The binder covers a helical surface of tubulin-specific chaperone A from Pezizales, where charged side chains and glutamines lie alongside nonpolar patches. It is a 64-residue minibinder that meets this surface through its second and third helices and adjoining loops. All structures and binding outcomes here are predicted by computation, not measured.

Target sequence: MPPPTPLSIKTSSVLRLIKEEASYHEETIQQKAAVEKLELEGADEYDLRQPRQVLEQTIVMAPAVRKQLHTALGALSEAMEAAPESESEENKEKAKRALDDGRKVLEEHGVPE

Starting binder: MRHFESLEEIREAAREAAEELERRGKPFWAKRARRLYDRASDALEAGDELDELLAAELREIMKQ

The two are predicted to dock like this:
Amino acid sequence: MPPPTPLSIKTSSVLRLIKEEASYHEETIQQKAAVEKLELEGADEYDLRQPRQVLEQTIVMAPAVRKQLHTALGALSEAMEAAPESESEENKEKAKRALDDGRKVLEEHGVPE
Amino acid sequence: MRHFESLEEIREAAREAAEELERRGKPFWAKRARRLYDRASDALEAGDELDELLAAELREIMKQ
């Protein structure tokens, strides 16, 4: 198995961050729903403190991951420009797809940029 | 403030925090710690460098 190249490593990093952003986004939705359900059930302040604190921490994660994604996309773009002629077409295609997908994530959410 | 030198350290500390938080009856924070364990595992598989966002999140969890 050939060693990973800078292009392939940075491609994997972008793909991970896309997955992480989606997971935090979905988790935020789920936690908001969970807090709302507890409130409707009449939960008191002691029972609501923990899930509200966790929600507050979670809300900032997807934007933070998008900031990391923006940086990683820049690094991947640079690696694509610097890729040697020996870089496999498979790695180049994966990198191109990761760039496209990552950019779409940022467009959908208005960054932070 | 605790400094972490590797993703492996973050992952192990997240596992320990999840177990402790569960024992202390803090299941929402324990779930957050288990999520962090999975994120550290994914970063290791990706070959990523130490991630200051992961470290900062773990520190917040450990305050709970």
């Amino acid at each position: 198995m050939p060693p990973p190249t800078p292009l392939s490593i940075k491609t994997s990093s972008v793909l991970r961050l896309i997955k992480e952003e989606a997971s935090y986004h979905e988790e935020t939705i789920q936690q908001k729903a969970a807090v709302e359900k507890l409130e409707l059930e009449g939960a008191d302040e002691y029972d609501l403190r923990q899930p509200r604190q966790v929600l507050e921490q979670t809300i900032v994660m997807a934007p933070a991951v998008r900031k990391q994604l923006h940086t990683a996309l820049g690094a991947l773009s640079e690696a694509m420009e610097a890729a040697p002629e020996s870089e496999s077409e498979e790695n180049k295609e994966k990198a191109k797809r990761a760039l496209d997908d990552g950019r779409k994530v940022l467009e959908e959410h208005g960054v932070p940029e | 403030m605790r400094h972490f030198e590797s993703l492996e350290e973050i992952r192990e500390a997240a596992r320990e925090a999840a177990e402790e938080l569960e024992r202390r009856g803090k299941p929402f924070w324990a779930k957050r710690a288990r999520r962090l364990y999975d994120r550290a595992s994914d970063a290791l598989e990706a070959g990523d460098e130490l991630d200051e966002l992961l470290a900062a999140e773990l520190r917040e969890i450990m305050k709970q």

Each mutant is made from, and compared with, the baseline, meaning the best binder so far.

## Phe28→Glu

Phe28→Glu, in binder helix 2, is predicted to weaken binding. Glutamate keeps the backbone hydrogen bond to target Gln50 but loses the ring's packing against Pro51, suggesting that this spot prefers a nonpolar side chain.

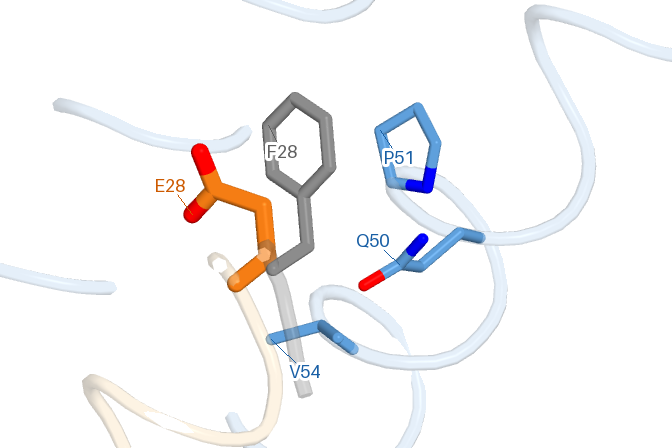
Phe28→Glu with target Gln50, Pro51 and Val54, showing the old side chain in gray, the new in orange and target residues in blue. Throughout, dashed lines are the polar contacts of just the one model drawn; only those that persist from model to model count as bonds in the text.

## Phe28→Glu and Asp42→Glu

Pairing Phe28→Glu with Asp42→Glu, also in helix 2, gives a predicted loss. Binder Glu42 preserves the salt bridge to target Lys19, while contact with target Pro51 is again missing, so position 28 is the likelier cause.

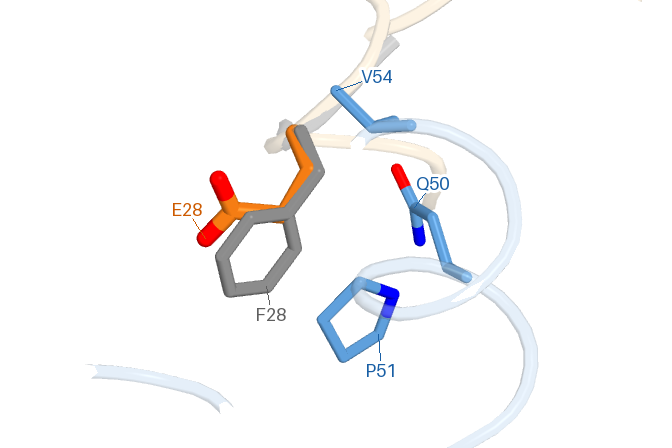
Phe28→Glu in the double mutant, with target Gln50, Pro51 and Val54.

## Leu53→Arg

Leu53→Arg, in helix 3, is predicted to be neutral and is not kept. Leucine lies against target Met61, Ala64, Val65 and Gln68, whereas arginine forms a salt bridge with Glu20. That pairing may offset both the lost packing and binder Asp51's lost links to target Arg16 and Gln68.

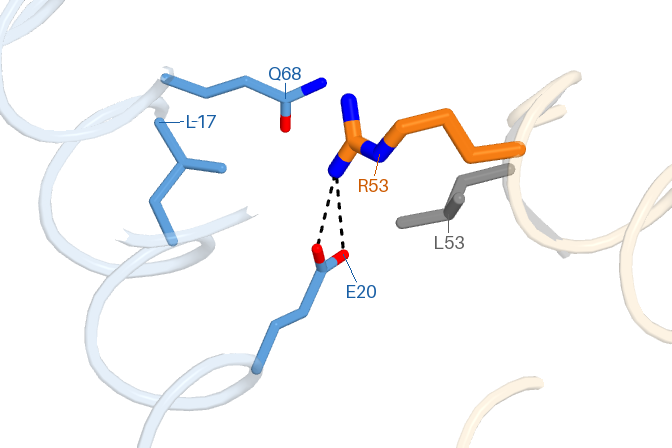
Leu53→Arg with target Leu17, Glu20 and Gln68, the old binder overlaid on the new pose.

## Asp48→Met

The loop mutation Asp48→Met is predicted to be deleterious. Aspartate hydrogen-bonds to target Ser13 and pairs with Arg16, while uncharged methionine settles against target Gln68 and Thr71. The binder shifts and its Lys26 and Phe28 lose contacts with target Gln50, suggesting that the polar links help hold it in register.

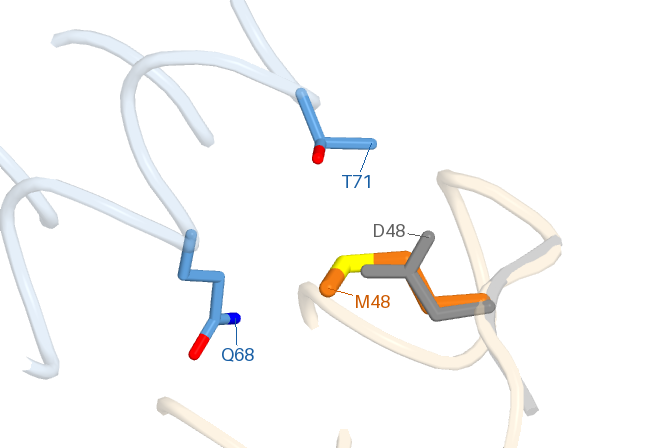
Asp48→Met with target Gln68 and Thr71, the old binder overlaid on the new pose.

## Leu53→Lys

With Leu53→Lys, the design is predicted to bind far worse. It can no longer be placed reliably on the target. Losing leucine's packing is an incomplete explanation, since arginine, also positive, is tolerated here.

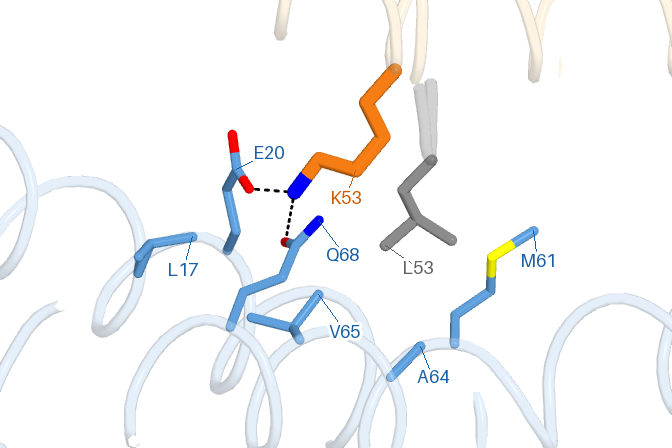
Leu53→Lys with target Leu17, Glu20, Met61, Ala64, Val65 and Gln68.

## Pro27→Gln and Ala43→Asp

Together, Pro27→Gln and Ala43→Asp in helix 2 leave predicted binding about the same, and the baseline stands. Binder Gln27 gains a backbone hydrogen bond to target Gln50, but Asp43 only grazes the target Arg16 that alanine rested against. Binder Asp48 and Asp51 lose their salt bridges to that arginine while binder Leu50 gains contact with it, so the changes may cancel.

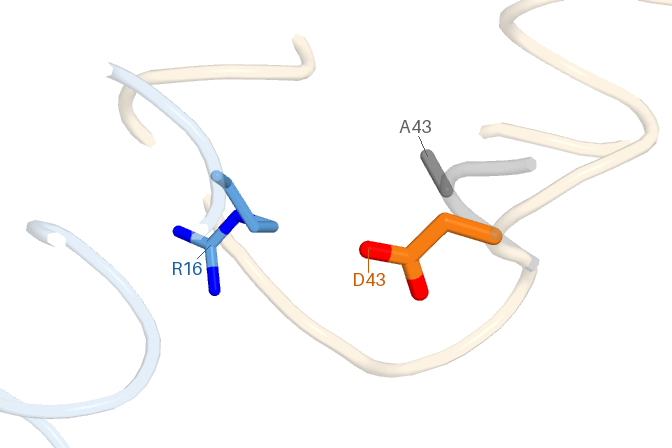
Ala43→Asp with target Arg16, the old binder overlaid on the new pose.

## Met1→Gln and Phe28→Leu

Met1→Gln at the N-terminus and Phe28→Leu in helix 2 are predicted to be beneficial as a pair, and both enter the baseline. Leucine retains the contacts with target Gln50 and Pro51, while position 1 has no lasting contact before or after. Binder Asp42 loses its salt bridge to target Lys19. These contacts do not explain the gain, and neither mutation can be credited alone.

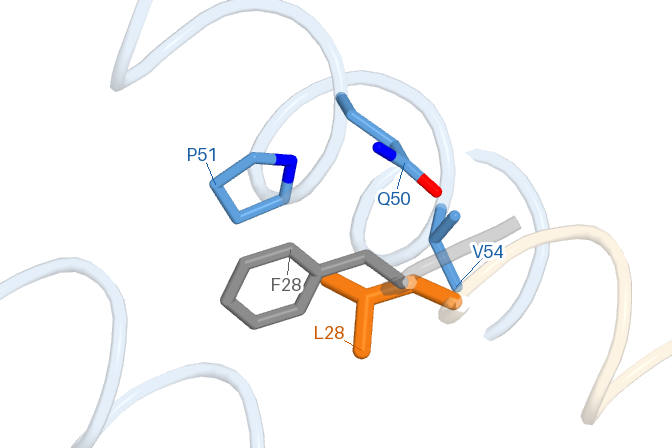
Phe28→Leu with target Gln50, Pro51 and Val54.

## Leu28→Val and Leu53→Val

Combining Leu28→Val and Leu53→Val brings a large predicted loss, with no dependable bound arrangement. Shorter, β-branched valine may fail to reach the patches around target Pro51 and Met61, or may suit the binder's helices less well. The two effects cannot be separated.

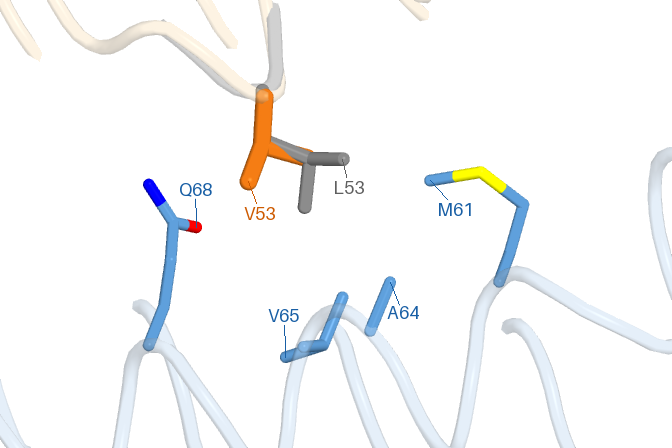
Leu53→Val with target Met61, Ala64, Val65 and Gln68, the mutant overlaid on the earlier pose.

## Arg32→Gln

Arg32→Gln, in helix 2, is predicted to strengthen binding and is carried forward. Arginine's salt bridge to target Glu27 and hydrogen bonds to Gln57 and Thr58 give way to packing against Val54. Binder Lys31 now pairs with target Glu27, and binder Asp42 regains target Lys19. The smaller, neutral side chain may let other charges pair more favorably, although binder Glu57 loses its hydrogen bond to target Tyr24.

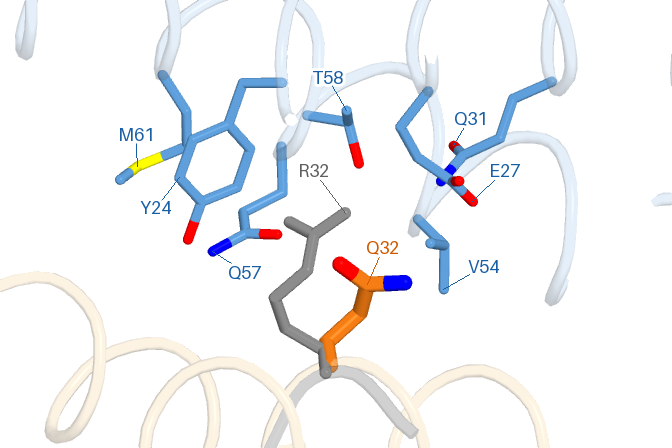
Arg32→Gln with target Tyr24, Glu27, Gln31, Val54, Gln57, Thr58 and Met61.

## Arg35→Ile and Ile61→His

Arg35→Ile in helix 2 with Ile61→His in helix 3 is predicted to be strongly deleterious. Binder Ile35 still touches target Tyr24 but cannot reproduce arginine's hydrogen bond to Ser23 or salt bridge to Glu27. Position 61 loses its faint contact with target Gln57, and binder Leu53 leaves target Met61. The missing polar links are a plausible cause, though either mutation could contribute.

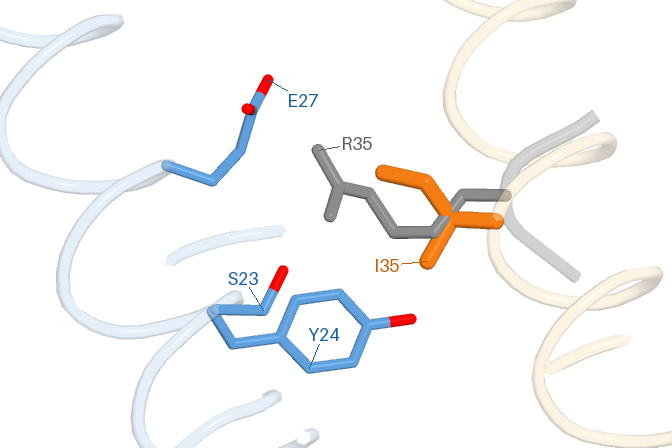
Arg35→Ile with target Ser23, Tyr24 and Glu27.

## Asp48→Asn

In the loop, Asp48→Asn is predicted to be neutral and is not adopted. Asparagine stays against target Ser13, without the hydrogen bond, and replaces the salt bridge to Arg16 with a hydrogen bond. A small polar group therefore seems sufficient, even uncharged.

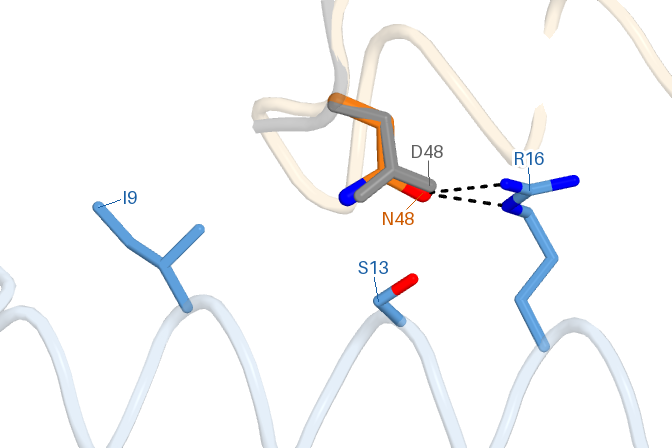
Asp48→Asn with target Ile9, Ser13 and Arg16.

## Trp29→Glu

Trp29→Glu, in helix 2, is predicted to weaken binding greatly. Tryptophan spreads across target Gln50, Gln53, Val54 and Gln57, whereas glutamate reaches only Val54. Binder positions 28 and 29 also lose their backbone hydrogen bonds to target Gln50, so the broad ring probably seats this end of the helix.

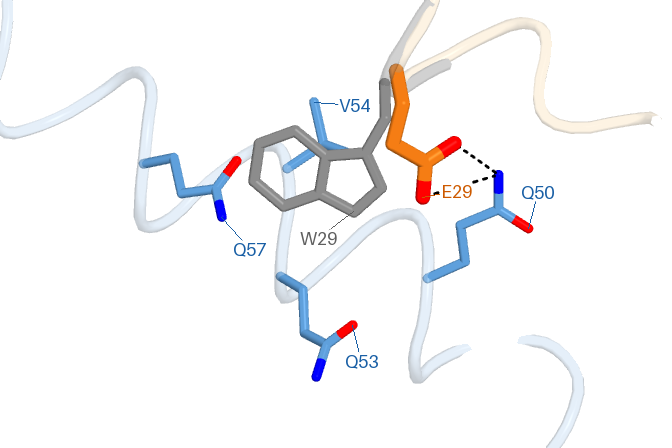
Trp29→Glu with target Gln50, Gln53, Val54 and Gln57.

## Leu53→Glu

Leu53→Glu makes little predicted difference, and leucine stays. Glutamate keeps contact with target Gln68 but gives up Met61, Ala64 and Val65. As with arginine, this nonpolar packing from helix 3 appears dispensable.

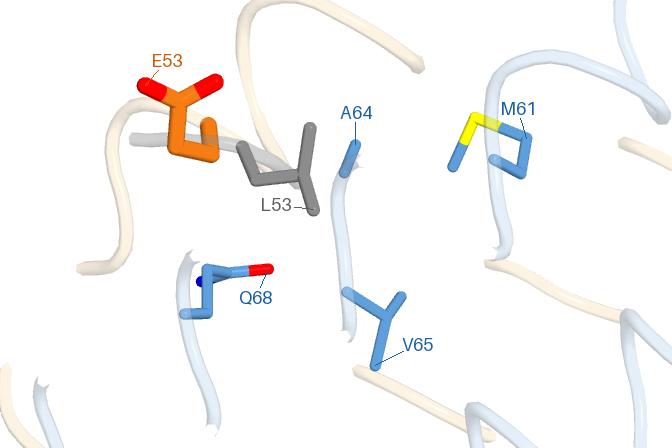
Leu53→Glu with target Met61, Ala64, Val65 and Gln68.

## Arg39→Ala

Arg39→Ala, in helix 2, produces a large predicted loss. Arginine forms a salt bridge with target Glu20 and a hydrogen bond with Tyr24, lying against both. Alanine merely brushes target Arg16 and the binder adopts a different pose, suggesting that the long side chain anchors it.

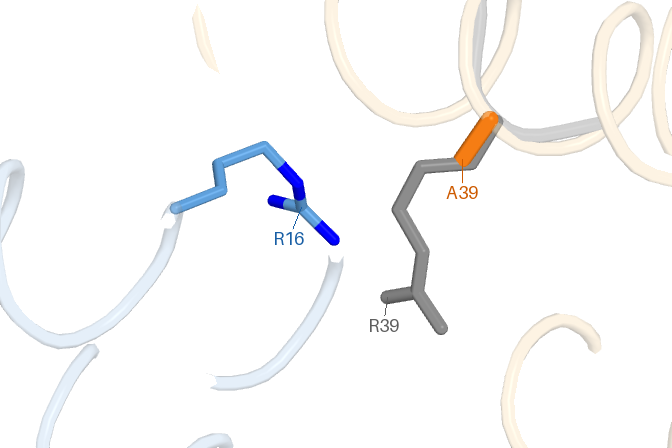
Arg39→Ala with target Arg16, the old binder overlaid on the new pose.

## Arg39→Gln

The Arg39→Gln mutant is predicted to bind far worse. Glutamine hydrogen-bonds to target Arg16 instead of engaging Glu20 and Tyr24, and the binder again sits differently. Polarity without a positive charge appears insufficient beside the target's glutamates.

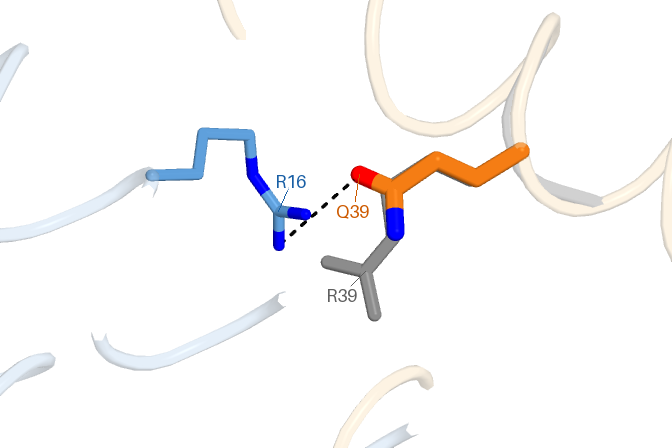
Arg39→Gln with target Arg16, the old binder overlaid on the new pose.

## Arg35→Glu and Ile61→Pro

Arg35→Glu and Ile61→Pro together are predicted to be severely deleterious, and no reliable complex emerges. Glutamate could repel target Glu27, the former salt-bridge partner, while proline could disrupt binder helix 3. Either or both may be responsible.

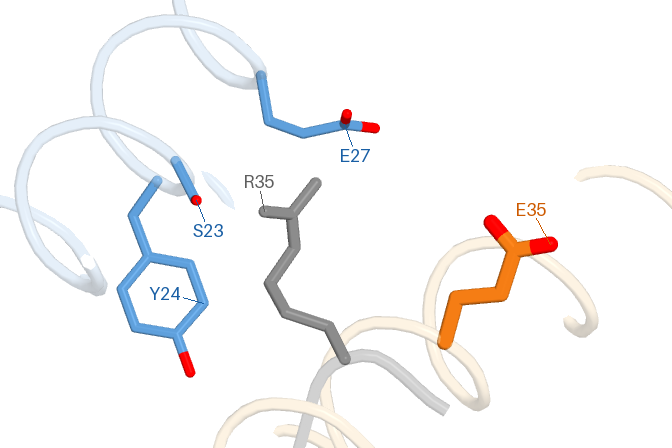
Arg35→Glu with target Ser23, Tyr24 and Glu27.

## Arg39→Lys

Arg39→Lys yields a predicted gain and joins the baseline. Lysine still lies along target Glu20 and Tyr24, but its salt bridge is to Glu27 and its hydrogen bond to Ser23. Keeping the positive charge while no longer crowding target Arg16 may explain the benefit. Binder Gln32 also gains hydrogen bonds to target Gln31 and Thr58, although binder Lys31 and Arg35 give up some contacts.

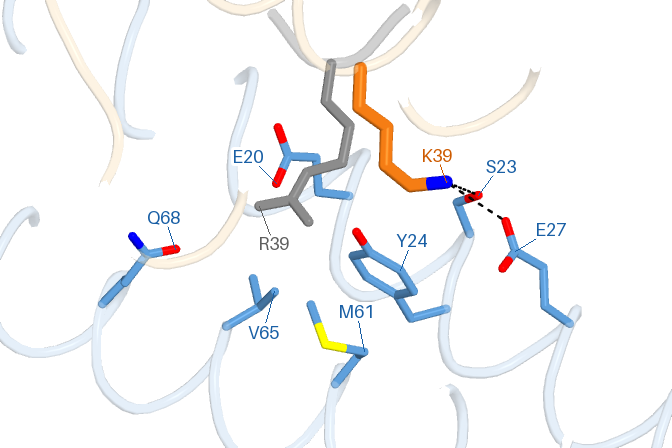
Arg39→Lys with target Glu20, Ser23, Tyr24, Glu27, Met61, Val65 and Gln68.

## Ala46→Met

Near the end of helix 2, Ala46→Met is predicted to weaken binding. Alanine fits against target Ser12, whereas methionine extends to Leu15 and Arg16. The extra bulk may disturb the adjacent binder loop, where Asp48 and Asp51 lose hydrogen bonds to target Ser13 and Gln68, respectively.

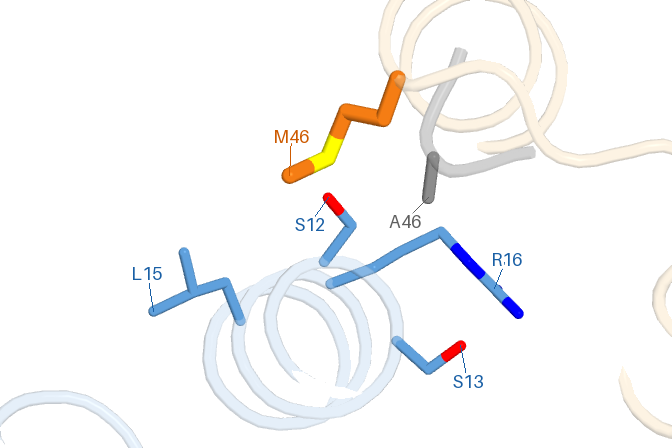
Ala46→Met with target Ser12, Ser13, Leu15 and Arg16.

## What the target wants

The best design carries Met1→Gln, Phe28→Leu, Arg32→Gln and Arg39→Lys. It is predicted to bind far better than the start, with a confidently modelled interface.

Final binder: QRHFESLEEIREAAREAAEELERRGKPLWAKQARRLYDKASDALEAGDELDELLAAELREIMKQ

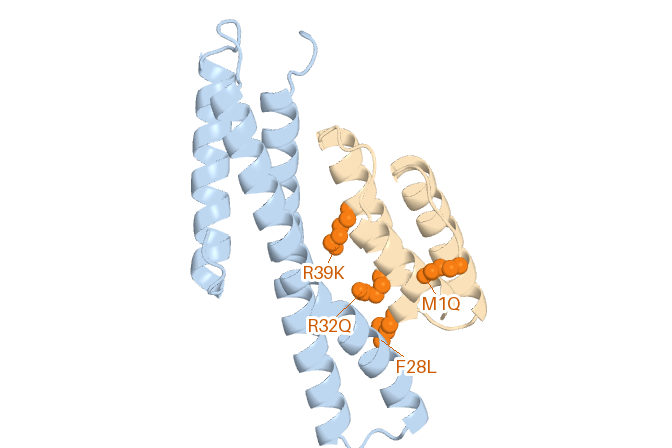
The final complex, with the target pale blue, the binder pale orange and side chains that differ from the start as orange spheres.

The predictions favor an interface carried mainly by binder helix 2. At one end, they prefer a nonpolar residue such as leucine at position 28 against target Pro51, and tryptophan at 29 across the surface from target Gln50 to Gln57. In the middle, they favor glutamine over arginine at 32 and a long positive side chain at 39, preferably lysine, facing target Glu20 and Glu27. Binder Arg35 also looks worth keeping, though it is changed only in double mutants. At the other end, they favor small alanine at 46 and aspartate or asparagine at 48, beside target Ser13 and Arg16.

The binder substitutions to avoid are glutamate at 28 or 29, alanine or glutamine at 39, methionine at 46 or 48, and valine at both 28 and 53. Position 53 follows no simple rule: leucine, arginine and glutamate are predicted to bind similarly, but lysine far worse.